Target, a DNA-binding helix-turn-helix protein from an unclassified Clostridium: MEKDIYYLVGQNIKKQRKLKGLTQLQLANKTFFSYEFIRKIESKSACRNTFSLDTLSKIALALGVDIRLLFDPLDDDKMA

Starting nanobody, numbered sequentially along its chain: QVQLQESGGGLVQAGGSLRLSCAASGSSFRIYIMGWYRQAPGKQRELVAAINIEREQLYANSVKGRFTISRDNAANTVYLQMNSLKPEDTAVYYCNVRGVVTKDYGGEYWGQGTQVTVSS

A model of the two together, with the target as the first chain:
Amino acid sequence: MEKDIYYLVGQNIKKQRKLKGLTQLQLANKTFFSYEFIRKIESKSACRNTFSLDTLSKIALALGVDIRLLFDPLDDDKMA
Amino acid sequence: QVQLQESGGGLVQAGGSLRLSCAASGSSFRIYIMGWYRQAPGKQRELVAAINIEREQLYANSVKGRFTISRDNAANTVYLQMNSLKPEDTAVYYCNVRGVVTKDYGGEYWGQGTQVTVSS
Repeated sequence: MEKDIYYLVGQNIKKQRKLKGLTQLQLANKTFFSYEFIRKIESKSACRNTFSLDTLSKIALALGVDIRLLFDPLDDDKMA
Repeated sequence: QVQLQESGGGLVQAGGSLRLSCAASGSSFRIYIMGWYRQAPGKQRELVAAINIEREQLYANSVKGRFTISRDNAANTVYLQMNSLKPEDTAVYYCNVRGVVTKDYGGEYWGQGTQVTVSS
């Protein structure tokens, strides 16, 4: 199943990052995570990329968003 | 390709200081994240400090207040000033650079490591 909680959060990270006008490399820079890690957590691939709440908190802080926004339902589930 | 040259390690008494340097050569001018990791015998490699291109700094809790990271973007060099050294700081220290924007696919590079030994 390709749409678990980590997929939901990863796609919301991608959405919020794009809304803030940041590249994946710029988000990696702000969070001190590797570019590859950011790329993987935003990926739609079947590989499950897990991460901690601490990691998610750091990403939300770097994006300047309330962490709860990263759990919003995805629009592409409705518009496929 | 990016090559990293570390220097500044050695033997020091507890309470002393060392300054590590790591110069990146042969690559692009844009290195987003530079930092230092360490690995003691029988332990996992751990982050010590990192600094991004805007010079924001990140420290492991164990070194906050004692270590200071800085970078010289013109020289592609990262420094670690280590003060109030403790025997627990004994480890091989590795320079790390990430988000290198070159024809090298924006990669990550590691130094060979430099030994820091803190005697009591």

All structures and outcomes here are computed predictions, and none has been tested by experiment.

## Trial 1: T102D

The binder's T102, in CDR3, has no lasting contact with the target. The thing to know about T102D is that it strengthens the predicted interaction, and this design becomes the parent for the next trial.

D102 makes no steady contact either. The gains lie elsewhere: the binder's Y32 now packs against target A28 and hydrogen-bonds to the backbone of target Y35, while binder I53 packs against target N29. The effect is probably indirect, perhaps through the way CDR3 settles.

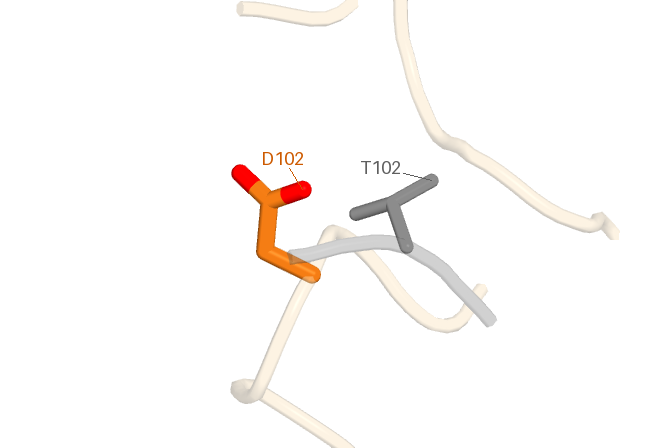
T102D, with the old side chain in gray and the new in orange; target residues, blue in these close-ups, are too distant to appear here. Only one of the repeated predictions is pictured each time, with dashes for its possible hydrogen bonds; only those that persist from model to model count as bonds in the text.

## Trial 2: A50K

A50, in the binder's CDR2, rests against target F32, a loop residue. A50K leaves predicted binding about where it was, and the parent stays.

The lysine still touches F32, while binder I33 loses contact with target N29. A flexible chain seems to fit beside this ring without adding anything useful.

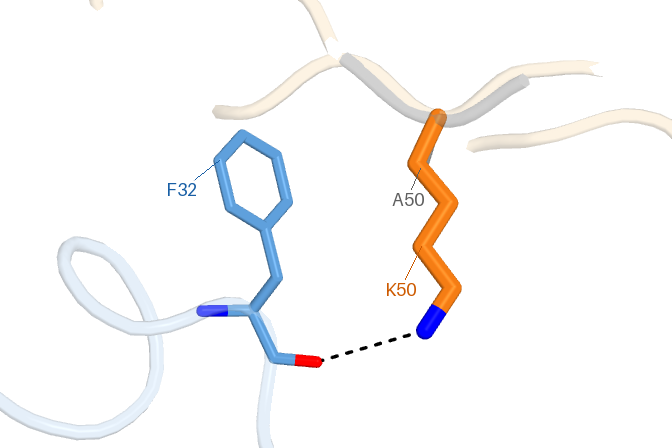
A50K beside target F32.

## Trial 3: I33L

The binder's I33, in CDR1, packs against target N29 and F32. The outcome of I33L is a less stable modelled complex, so the change is dropped.

Leucine keeps only the F32 contact. Binder Y32 also loses its packing on target A28 and N29, and binder E54 its hydrogen bond to N29. The two isomers are similarly hydrophobic, so shape probably matters: isoleucine branches nearer the backbone and may support its neighbors better.

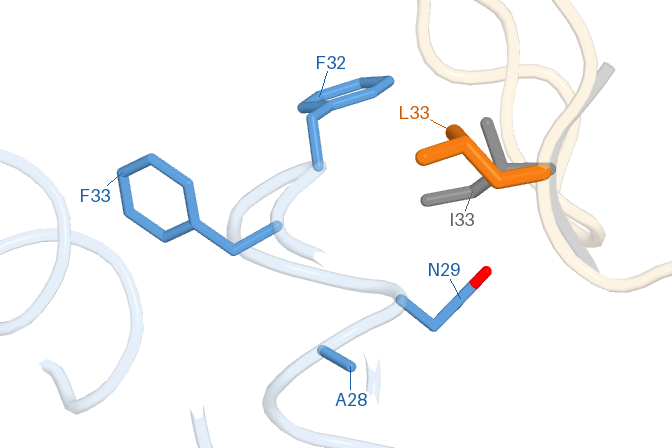
I33L with target A28, N29, F32 and F33.

## Trial 4: I53L/R98K

In CDR2, I53 packs against target N29 and hydrogen-bonds to it through the binder's backbone. In CDR3, R98 bonds to the backbone of target F32 and touches target S34. With I53L/R98K, binding rises in the model, and both changes enter the parent.

L53 keeps both contacts. K98 gives up the hydrogen bond and lies against target F33 and S34. Binder Y32 gains packing on target Y35 as binder Y105 loses it, and binder I33 leaves target N29. Better packing may outweigh the lost bond, but neither change can be credited alone.

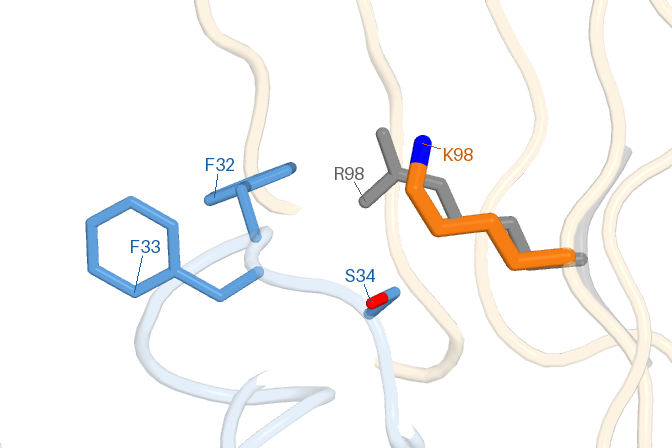
R98K with target F32, F33 and S34.

## Trial 5: E54D/Q57T/V101N

In the binder's CDR2, E54 hydrogen-bonds to target N29 and Q57 grazes target F32; V101, in CDR3, has no steady contact. Together, E54D/Q57T/V101N strengthens the predicted interaction, and all three changes are carried forward.

The new residues behave much like the old, with the shorter D54 still reaching N29, although binder L53 stops packing there. CDR3 gains a further hold: D104 packs against and hydrogen-bonds to target Y35, and the backbone of G106 bonds to target E36. These contacts with a target helix may explain the gain, though which change produces them is unknown.

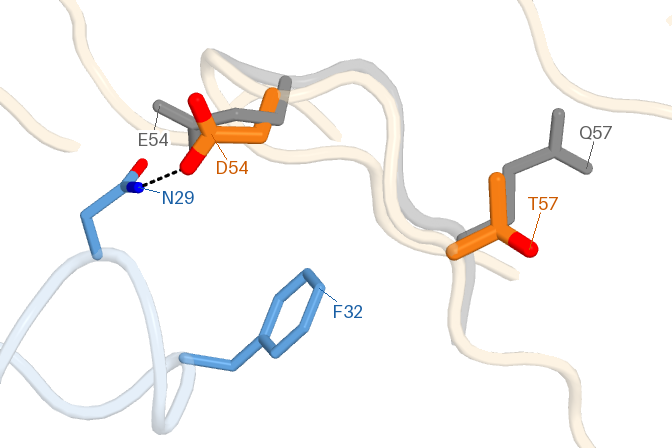
E54D and Q57T with target N29 and F32.

## Trial 6: Y32F

The binder's Y32, in CDR1, packs against target L25, A28, N29 and Y35 and hydrogen-bonds to the Y35 backbone. Y32F hurts predicted binding and is not kept.

The ring retains its packing and also touches target S34, but the hydrogen bond disappears. So do the contacts of binder D104 and G106 with target Y35 and E36. Since only a hydroxyl is removed, that group probably anchors the ring and helps keep CDR3 in place.

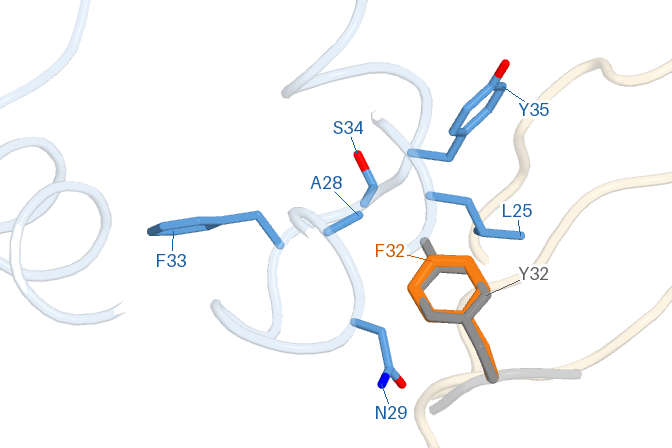
Y32F among target L25, A28, N29, S34 and Y35.

## Trial 7: A50Q

The parent still has the small A50 against target F32. With A50Q, the modelled complex is about as stable as before, and alanine stays.

Glutamine makes the same contact and nothing else shifts. As with lysine, the position appears to tolerate a longer polar chain without profiting from it.

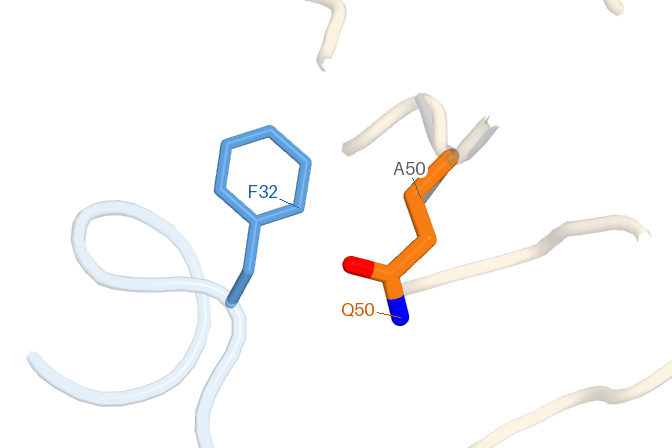
A50Q beside target F32.

## Trial 8: A50Y/L53K/G106E

Binder A50 touches target F32, while the backbones of binder L53 and G106 bond to target N29 and E36, respectively. On trying A50Y/L53K/G106E, the model shows a drop in binding, and the parent stands.

Y50 and K53 preserve the old contacts. E106 packs against target S34 and Y35 and bonds to the backbones of Y35 and E36, but binder K98 loses S34 and binder D104 loses its bond to Y35. The glutamate may crowd its neighbors or place unwelcome charge near E36, although the other changes could share the blame.

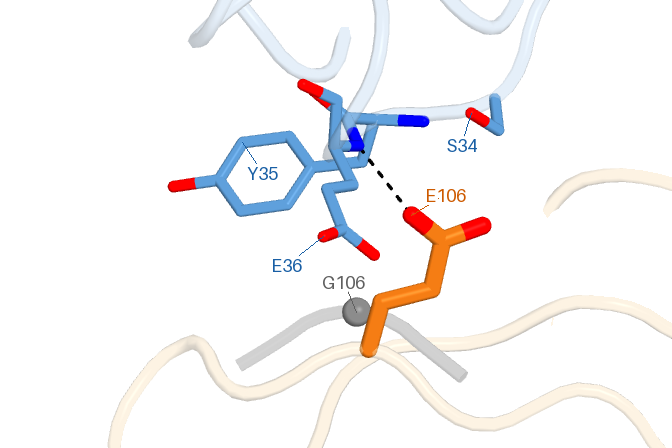
G106E with target S34, Y35 and E36.

## Trial 9: Y32P

Binder Y32 bridges two helical parts of the target, one carrying L25, A28 and N29 and the other Y35. The main point about Y32P is that it greatly weakens the predicted interaction, so it is discarded.

The binder can no longer be placed reliably on the target. Proline lacks both the aromatic ring and the hydroxyl, and its constrained backbone may also distort CDR1.

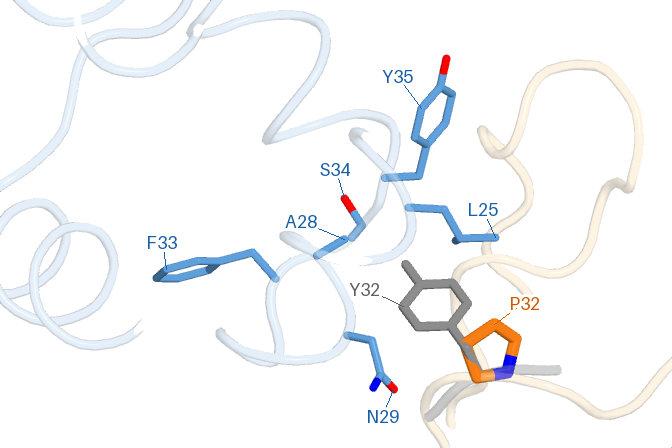
Y32P with target L25, A28, N29 and Y35.

## Trial 10: V100I/G106W

In the binder's CDR3, V100 packs against target L25 and Y35, and G106 makes its backbone bond to target E36. The pair V100I/G106W harms computed binding, and neither change is adopted.

I100 keeps the valine's contacts. W106 spreads over target L25, S34 and Y35 but loses the E36 bond, and binder Y32 loses its hold on target A28 and Y35. The bulky indole plausibly competes with Y32 for the same surface, though its effect cannot be separated from that of V100I.

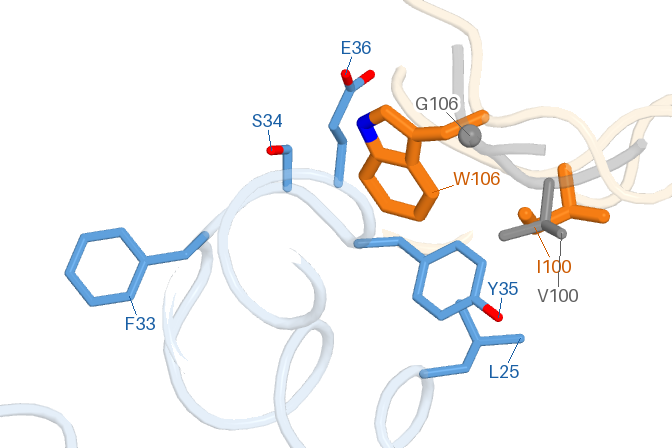
V100I and G106W with target L25, S34, Y35 and E36.

## Trial 11: Y32G

The binder's Y32 side chain lies against target L25, A28, N29 and Y35. The result of Y32G is a much less stable predicted complex, and the tyrosine is retained.

Glycine only brushes N29, and binder D104 and G106 again let go of target Y35 and E36. This costs far more than Y32F, suggesting that the ring's packing matters in addition to the hydroxyl.

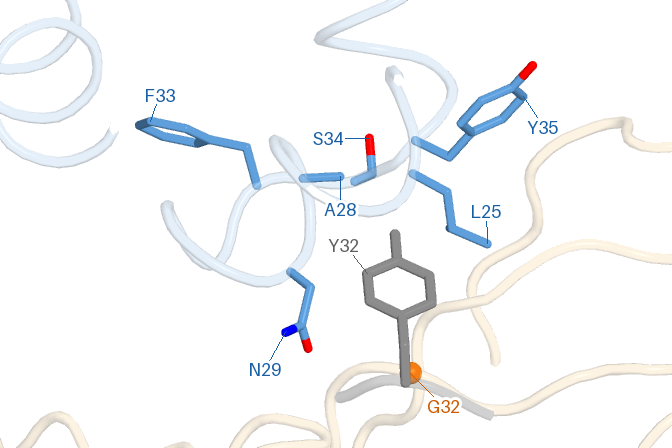
Y32G with target L25, A28, N29 and Y35.

## Trial 12: Y32I/K98L/G106E

Alongside Y32 and its contacts from target L25 to Y35, binder K98 touches target S34 and binder G106 bonds to target E36. With Y32I/K98L/G106E, binding falls sharply in the model, and the parent is unchanged.

No trustworthy arrangement of the complex emerges, so there are no new contacts to interpret. Losing the tyrosine is a likely contributor, given the earlier trials, but the three effects cannot be separated.

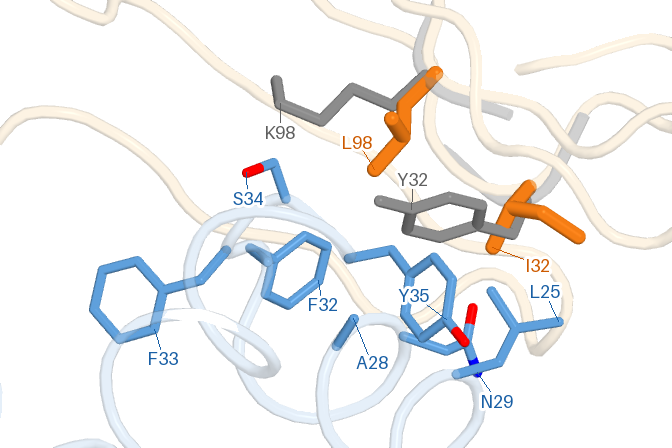
Y32I and K98L with target L25, N29, F32, S34 and Y35.

## Trial 13: G106L

Binder G106 has no side chain and meets target E36 through a backbone hydrogen bond. What matters about G106L is that it weakens the predicted interaction, so glycine stays.

Leucine packs against target Y35 and E36, but the backbone bond is gone, as are both contacts of binder D104 with Y35. This single change suggests that glycine's small size or flexibility lets CDR3 sit closely against the helix, and that added hydrophobic contact is a poor exchange.

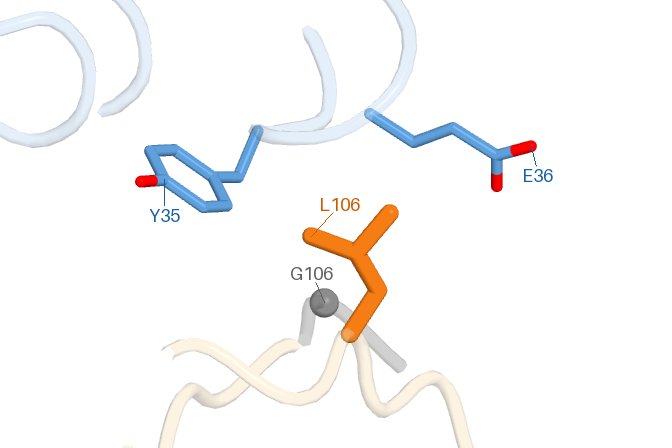
G106L with target Y35 and E36.

## Trial 14: I33R/L53Y/Y105Q

Binder I33 packs against target F32, the backbone of binder L53 bonds to target N29, and binder Y105 skims target E36 and R39. Taken together, I33R/L53Y/Y105Q badly hurts predicted binding and is set aside.

R33 keeps the packing and adds a bond to the F32 backbone, while Y53 and Q105 make the same contacts as their predecessors. However, binder Y32 loses target A28 and N29, and binder K98 loses target S34. The same Y32 contacts vanish with I33L, which casts suspicion on position 33 without proving it responsible.

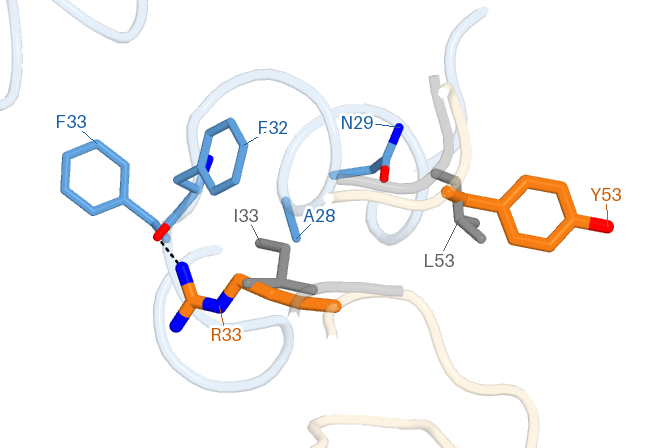
I33R and L53Y with target A28, N29, F32 and F33.

## Trial 15: Y32D/D104E/G106L

Binder Y32 and D104 both pack against and hydrogen-bond to target Y35, next to the bond between binder G106 and target E36. The outcome of Y32D/D104E/G106L is a strongly destabilized complex in the prediction, and none of it is kept.

The model finds no convincing way to seat the binder. A small, charged aspartate is probably a poor substitute for a ring against target L25 and A28, and G106L is already unfavorable alone. The part played by D104E is unknown.

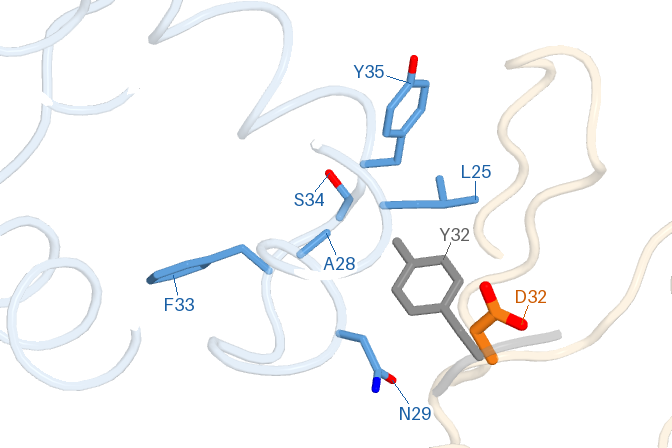
Y32D with target L25, A28, N29 and Y35.

## Trial 16: Y32F/G106S

Binder Y32, besides its packing, bonds to the backbone of target Y35, and binder G106 bonds to target E36. Under Y32F/G106S, modelled binding drops, and the parent is kept.

The phenylalanine packs as it does in trial 6, again without the hydrogen bond. S106 touches target Y35 and E36 and bonds to the E36 backbone, while binder D104 loses its bond to Y35. Serine does not appear to make up for the missing hydroxyl, though its own cost is unclear.

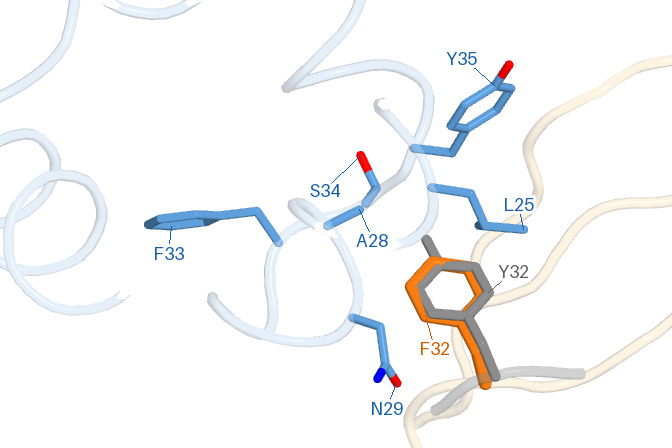
Y32F among target L25, A28, N29, S34 and Y35.

## Trial 17: Y105N

Y105, in the binder's CDR3, makes only glancing contact with target E36 and R39. The point to note about Y105N is that it leaves the predicted interaction essentially alone, and it is not carried forward.

Asparagine touches those residues just as lightly, and the backbone of binder D104 gains a bond to R39 without evident benefit. Unlike the tyrosine at 32, this one seems to contribute little.

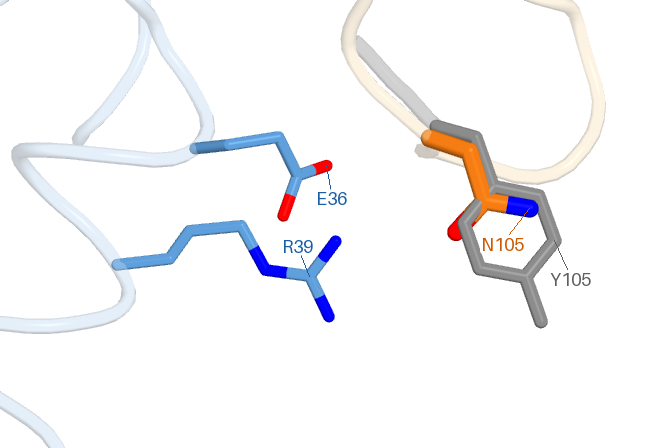
Y105N near target E36 and R39.

## Trial 18: Y32F/K98R/G106L

Binder Y32, K98 and G106 meet consecutive target residues, Y35, S34 and E36 respectively, with Y32 also covering L25, A28 and N29. The combination Y32F/K98R/G106L severely harms predicted binding and is rejected.

The binder's position becomes too uncertain to assign contacts. Y32F and G106L are each unfavorable alone, so their costs may compound; the effect of restoring arginine at 98 cannot be isolated.

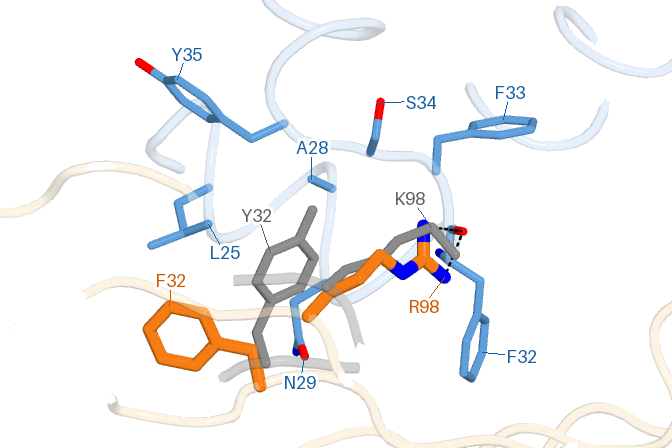
Y32F and K98R with target L25, N29, F32, S34 and Y35.

## What the target wants

The best design comes from trial 5 and carries I53L/E54D/Q57T/R98K/V101N/T102D. It is predicted to bind far better than the starting nanobody, with moderate confidence in the modelled interface.

Its sequence is: QVQLQESGGGLVQAGGSLRLSCAASGSSFRIYIMGWYRQAPGKQRELVAAINLDRETLYANSVKGRFTISRDNAANTVYLQMNSLKPEDTAVYYCNVKGVNDKDYGGEYWGQGTQVTVSS

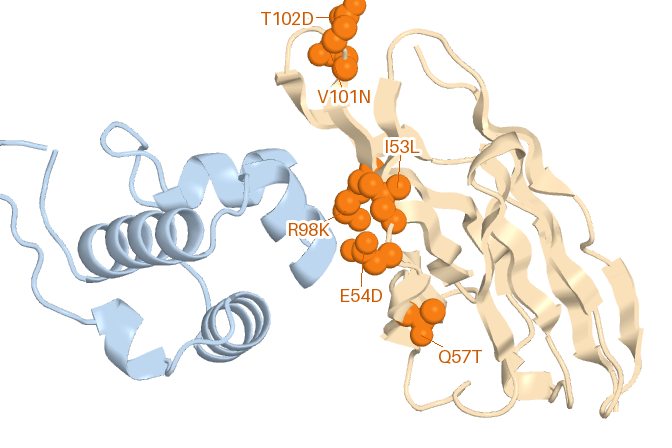
The whole final complex, with the target in pale blue, the binder in pale orange and the side chains that differ from the start as orange spheres.

The predictions favor tyrosine at binder position 32 above all, with a ring to cover target L25, A28, N29 and Y35 and a hydroxyl that likely supplies the bond to the Y35 backbone. Next door, isoleucine at 33 is preferred to leucine. It joins binder A50, N52 and L58 around target F32, while N52, the backbone of L53 and D54 provide hydrogen bonds to target N29. In CDR3, the favored arrangement has K98 against target S34, hydrophobic V100 against L25 and Y35, D104 bonded to Y35, and glycine at 106 bonded through its backbone to E36. Of these, N52 and L58 are never varied, and 53, 54, 98, 100 and 104 change only in combinations, so their preferences are less certain.

There is some freedom at 50, which accepts lysine or glutamine, and at 105, which accepts asparagine. Aspartate at 102 is favored despite having no steady contact of its own. The predictions argue against replacing Y32, altering I33 or adding a side chain at 106, and more generally against gaining new contacts at the expense of those that hold target N29 and Y35.